# Side-chain changes in a minibinder against the FAD assembly factor SdhE

The site considered here, on SdhE from Gammaproteobacteria, poses a problem of mixed chemistry. A tryptophan lies among arginines and a lysine, near glycines that leave the backbone exposed. A binder must cover a large aromatic ring while accommodating the positive charges and polar groups around it.

Target sequence: MSEVLPVGKLRWRCRRGVRELDVLLTRFLDQTYDTLSNSQKLAFCSLLEVQDPIIMDWIFARSSSDEEDVQDIVKQLAKLVD

Starting binder, 71 residues: SFDLELDFTDRQREIYEENYDEIRDIIEDAYRSTSDEYLRIRIIERRFNDMMDDGDDDFYVAMDKIIEKLQ

Co-folded model of the target and the binder:
């Protein structure tokens, strides 16, 4: 079970070693994360526990998360690609 | 030279000063090991992660600021 991470650790966890993900996750954290409800923040934190290839598949709509709140976060991330 | 001007809080500066020798050694070793800027940052990140080992949040913030300055 994930819990809302302190902001420093959260930002560190956004460093994935895949440039496209690093940019998207950090941009989302900077621009959107503070506006999220607590349940949406939990969904973002749980997304960070997912393997990078799976996150990329979700962002490019090759598959989707079964968790509604996580999939909502993914949709928001996908908007930052363009 | 290893003289970074960083916007640290008092707690973050304390962490930086307390770990200065290890931080310096990690950064210098990474610069010696590769000229690839991307790989160099990844090496530093991994060693910083090991050094922090579930530390307090100010530790994570301080290390993130150092990495941002190197990029």

On the target, G8, K9, R11, W12 and R13 lie in a helix. A loop from R15 to V18 follows, and R19 and D22 are helical again. The binder meets this surface with its second and third helices and the loop between them. Each variant is made from the current lead, the best design so far, and compared with it. All structures and binding outcomes below are computational predictions, and none has been measured.

## 1. R42Y and F48M

With R42Y and F48M together, predicted binding is weaker. Both positions lie in binder helix 2. Y42 rests against target G17 as the arginine does, and M48 replaces the phenylalanine against target W12. Binder Y38 even gains contacts, including hydrogen bonds to target D22 and the R19 backbone. The contacts therefore do not explain the decline, and the starting design remains the lead.

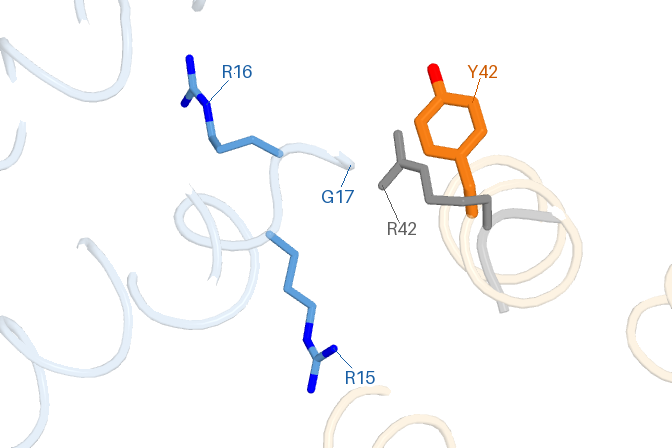
R42Y near target R15, R16 and G17, with the old side chain in gray, the new one in orange and target residues in blue. Only one of the repeated predictions is pictured each time, with dashes for its possible hydrogen bonds; the description keeps to bonds found in a majority of the models.

## 2. D57N

Predicted affinity falls with D57N. In the lead, D57 of binder helix 3 lies against target P6 and G8 and hydrogen-bonds to the backbone of G8 and K9. The variant cannot be placed with confidence. Backbone NH groups near the start of a helix suit a negatively charged acceptor, so a neutral amide may be a poorer partner despite its similar shape. D57 stays.

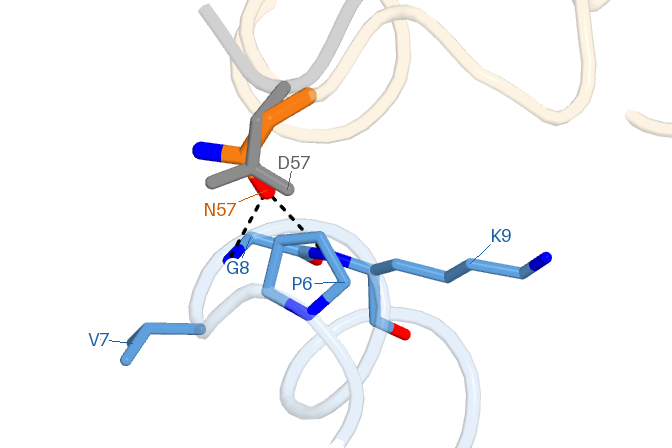
D57N beside target P6, V7, G8 and K9.

## 3. F48L

F48L is predicted to be advantageous. The phenylalanine sits against target W12, whereas the leucine only grazes it. Elsewhere, binder N49 gains packing against W12, and binder R42 gains a hydrogen bond to the backbone of target R16. A compact, branched side chain may let its neighbors settle closer to the target. This variant becomes the current lead.

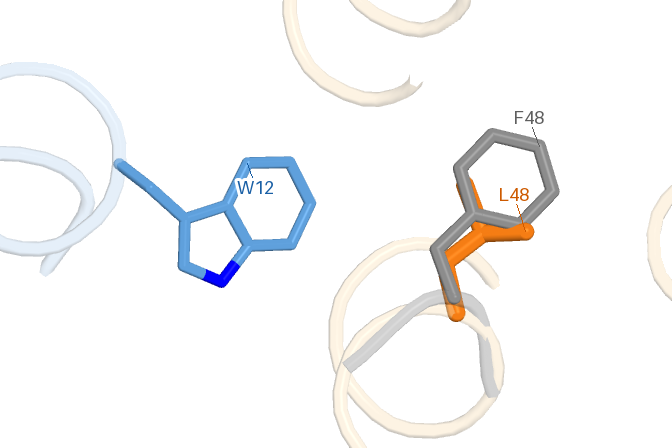
F48L next to target W12.

## 4. R42Q and D64P

Predicted binding is much weaker for R42Q with D64P, and no reliable pose emerges. In the lead, R42 contacts the target loop at R16 and G17, while D64 in helix 3 lies against target R11 and W12 and forms a salt bridge with R15. Proline removes that charge and tends to distort a helix. It is a plausible cause, although the two mutations are not separated here, and both are discarded.

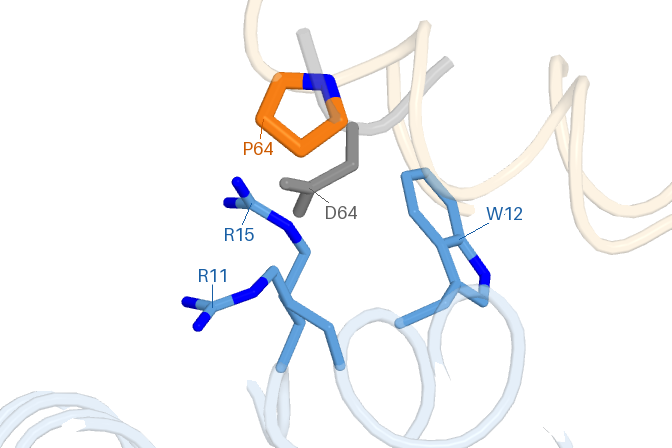
D64P with target R11, W12 and R15, the variant superposed on the earlier design's pose.

## 5. I67K

I67K lowers predicted affinity sharply. I67, in binder helix 3, provides a nonpolar surface for target W12 and R15. The lysine variant has no dependable modelled complex. Lysine would bring a positive charge next to R15 and give up branched hydrophobic packing, and either could account for the loss. The lead keeps I67.

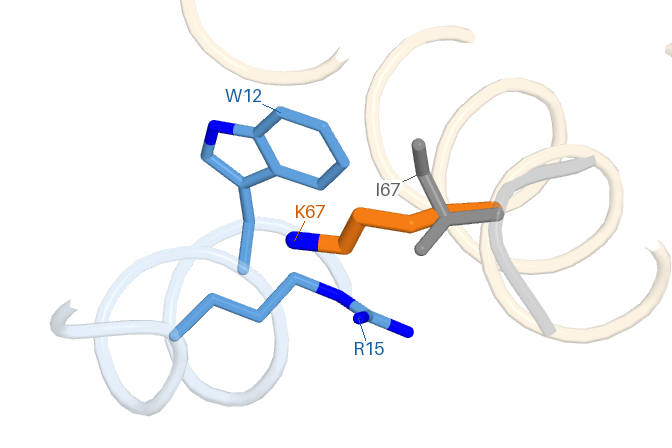
I67K near target W12 and R15, with the variant laid onto the earlier design's pose.

## 6. R42Y

On its own, R42Y is predicted to be tolerated, with essentially no change. Tyrosine keeps the contact with target G17 but loses the hydrogen bond to the R16 backbone. Binder Y38 gains a hydrogen bond to target D22 and L48 closes onto W12, perhaps in compensation. This points to F48M as the likelier liability in variant 1, though the backgrounds differ. The lead is unchanged.

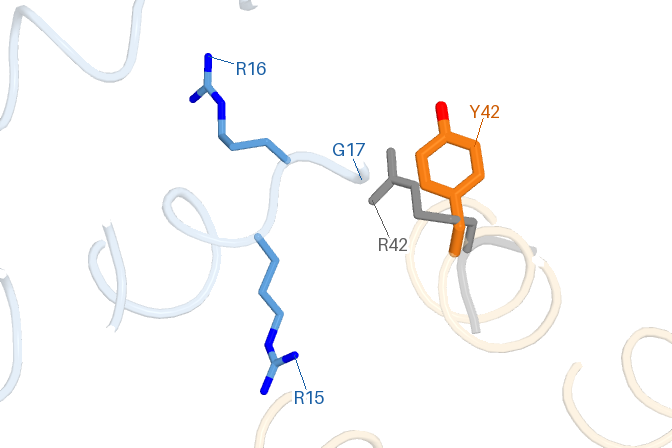
R42Y alongside target R15, R16 and G17.

## 7. R42D and I67V

Combining R42D with I67V leaves predicted affinity about level. D42 loses the bond to the target R16 backbone and scarcely reaches G17, while V67 preserves the contacts with W12 and R15. Binder E45 gains packing against W12, and binder E68 loses its salt bridge with R15. Unless the effects cancel, position 42 appears permissive even of charge reversal, and valine seems large enough at 67. Neither mutation is carried forward from this variant.

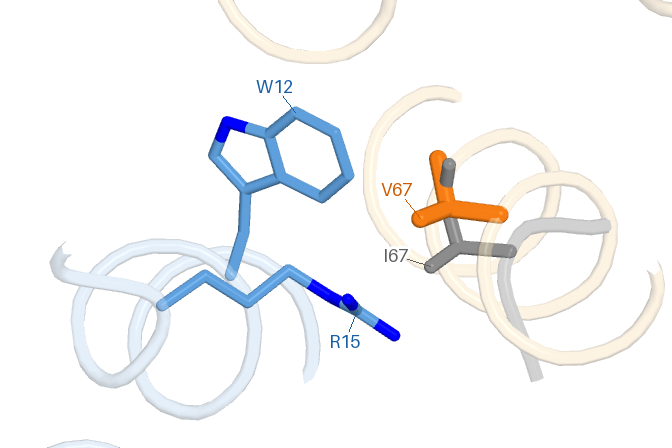
I67V with target W12 and R15.

## 8. D64N and I67V

Predicted affinity rises when D64N accompanies I67V. N64 still lies against target R11 and W12, exchanges the salt bridge with R15 for a hydrogen bond, and adds a bond to the G8 backbone. V67 retains the isoleucine's partners. Binder E45 and L48 gain packing against W12, and E68 gains a salt bridge with target R11.

Unlike a carboxylate, an amide can donate a hydrogen bond as well as accept one, which may suit a position between a backbone carbonyl and an arginine. D64N is not tested alone, however, so the gain belongs to the pair. Both enter the lead.

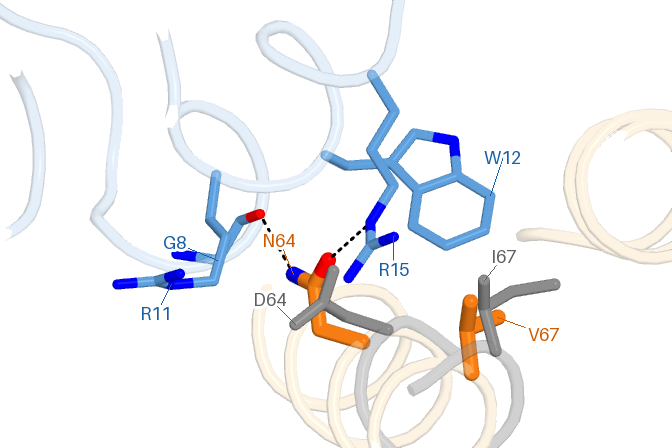
D64N and I67V among target G8, R11, W12 and R15.

## 9. Y38S and N49Y

The pair Y38S and N49Y is predicted to be severely damaging. In the lead, Y38 of helix 2 lies against target R19 and hydrogen-bonds to its backbone and to D22. N49, farther along the same helix, touches target W12 and hydrogen-bonds to it. The variant's placement is uncertain. Serine is probably too short to stand in for Y38, and tyrosine may crowd W12, but their shares cannot be assigned. The lead stands.

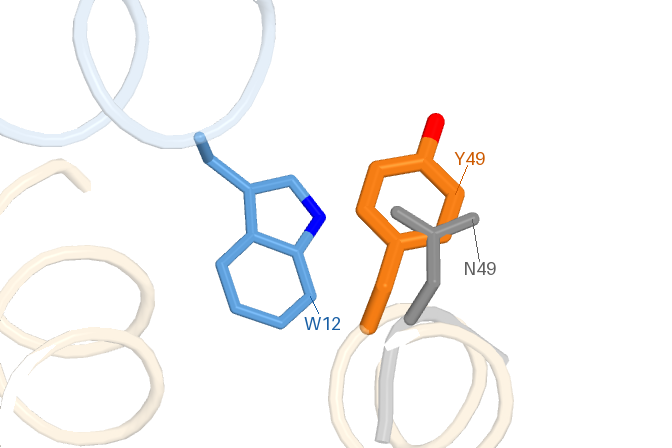
N49Y beside target W12, with the variant overlaid on the earlier design's pose.

## 10. Y38S and N64E

Y38S with N64E gives far lower predicted affinity, again without a trustworthy pose. Besides removing the ring beside target R19, the variant replaces the amide that bridges the target G8 backbone and R15 with a longer acid that cannot donate a hydrogen bond. The recurrence of Y38S casts suspicion on it, but N64E could also contribute. Neither is kept.

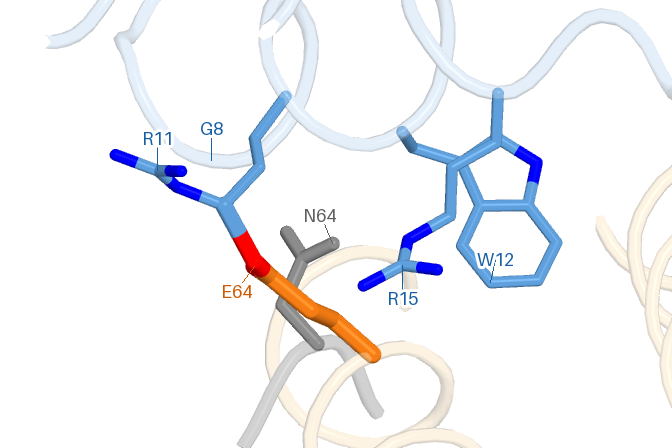
N64E near target G8, R11, W12 and R15.

## 11. Y38D and D54L

Predicted binding is markedly weaker with Y38D and D54L. D38 makes no consistent contact in place of the tyrosine's interactions with target R19 and D22. L54, in the binder loop, gives up the salt bridge to target K9 and finds no stable replacement. The bond from binder R42 to the R16 backbone and the salt bridge from binder E68 to R11 also disappear. Losing attachments at both ends of the site may loosen the whole interface, and the pair is dropped.

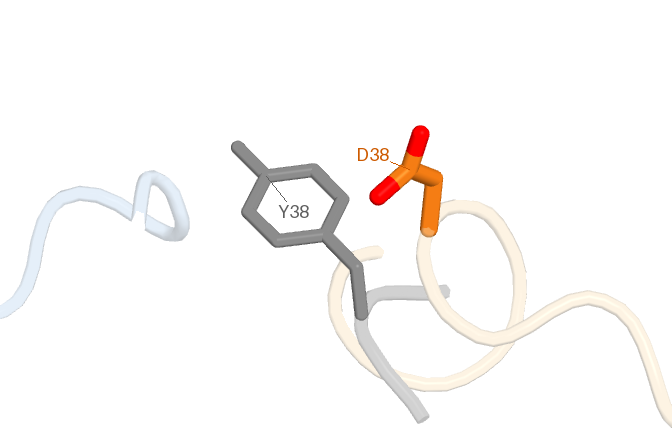
Y38D with the old binder laid onto the new pose, where no target residue is close enough to be drawn.

## 12. E45V

For E45V, predicted affinity is higher. E45 in helix 2 lies against target W12 and R15 and forms a salt bridge with the latter. Valine keeps the packing without the charge, and the salt bridge between binder E68 and target R11 is lost as well. Covering the tryptophan and the arginine's aliphatic stem may matter more here than pairing charges, since a carboxylate is costly to remove from water. V45 joins the lead.

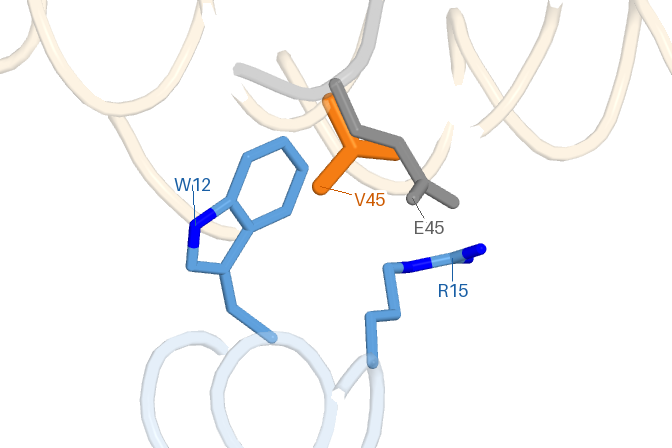
E45V against target W12 and R15.

## 13. N49L

Predicted affinity drops steeply with N49L, and the complex is no longer modelled with confidence. Leucine is close to asparagine in size but cannot reproduce its hydrogen bond to target W12. Covering the indole NH without supplying an acceptor would be unfavorable, which may explain the result. N49 is retained.

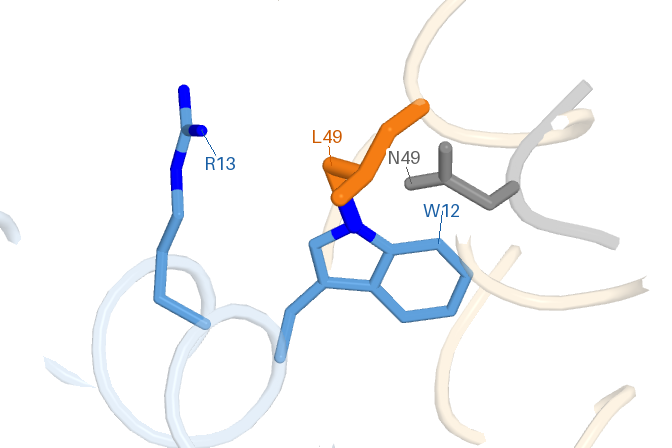
N49L near target W12 and R13.

## 14. M52Q and Q71E

M52Q with Q71E makes little difference to predicted binding. In the binder loop, Q52 fails to hold the methionine's contact with target W12. At the C terminus, E71 turns a marginal contact with target R15 into a salt bridge, but binder N64 and E68 lose their polar interactions with that arginine. R15 seems simply to change partners, and the lead stays as it is.

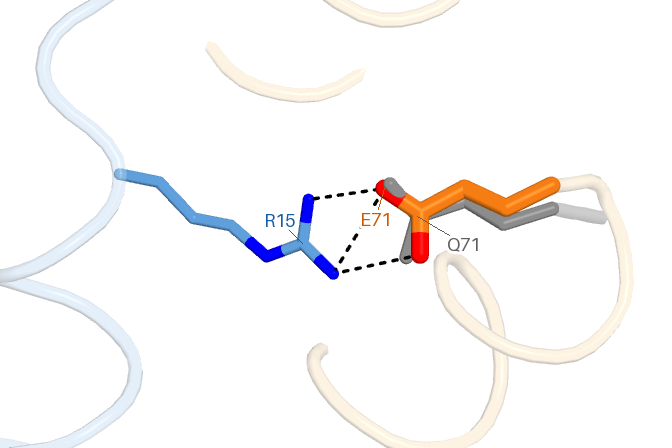
Q71E beside target R15.

## 15. Y38F and V45Y

Together, Y38F and V45Y make predicted binding stronger. F38 gives up the tyrosine's hydrogen bonds and lies across target G17, V18 and R19. Y45 keeps the packing against target W12 and R15 and adds hydrogen bonds to both the backbone and side chain of W12. Binder R42 gains a bond to the R15 backbone and E68 regains its salt bridge with R11, while N64 and E68 lose their polar contacts with R15.

The ring at 38 thus appears more important than its hydroxyl, and tyrosine at 45 may be useful for combining broad coverage with hydrogen bonding. Neither effect is isolated, and both mutations pass into the lead.

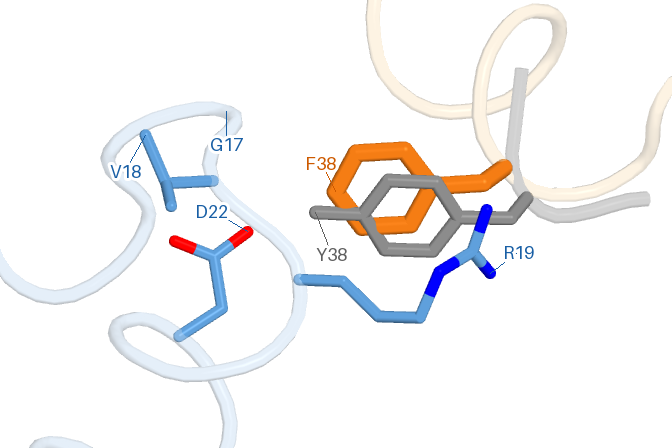
Y38F with target G17, V18, R19 and D22.

## 16. N49I

N49I is predicted to be strongly damaging, and its binding mode is unresolved. Like leucine, isoleucine offers nonpolar surface but no hydrogen bond to target W12. Its result, alongside those of the leucine and tyrosine variants, suggests that this position needs a small polar group placed precisely against the indole. The lead keeps N49.

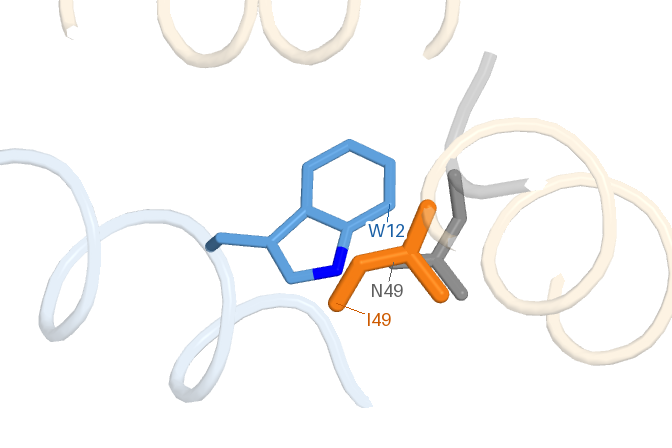
N49I next to target W12.

## The resulting design

The best design is variant 15, which differs from the start by Y38F, E45Y, F48L, D64N and I67V. Its predicted binding is far stronger than that of the starting binder, and its interface is modelled with confidence.

Final sequence: SFDLELDFTDRQREIYEENYDEIRDIIEDAYRSTSDEFLRIRIIYRRLNDMMDDGDDDFYVAMNKIVEKLQ

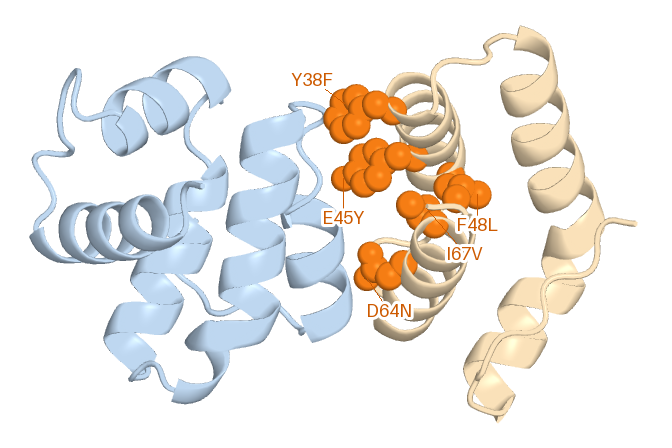
The whole final complex, with the target in pale blue, the binder in pale orange and side chains that differ from the start as orange spheres.

## What this target wants from a binder

The predictions favor a largely uncharged enclosure around target W12, formed by binder Y45, L48, N49, M52, Y60, M63, N64 and V67. Within it, they favor asparagine at 49, compact leucine at 48, and valine or tyrosine over glutamate at 45. Asparagine at 64 and valine at 67 are favored as a pair. Y60 and M63 are never varied, so only their contacts support their role.

At one edge, the models prefer aspartate at 57 against the backbone of target G8 and K9. At the other, they prefer an aromatic ring at 38 over target G17 to R19. Binder D54 and E68 pair with target K9 and R11, although neither is tested alone. Position 42 appears permissive, and the joint change at 52 and 71 is tolerated.

The predictions argue against nonpolar or bulky replacements for N49, lysine at 67 and neutralizing D57. On evidence from paired mutations only, they also disfavor small residues at 38, methionine at 48, leucine at 54, and proline or glutamate at 64. Although the site is rich in arginine, close packing and well-placed hydrogen bonds are predicted to serve better around W12 than additional salt bridges.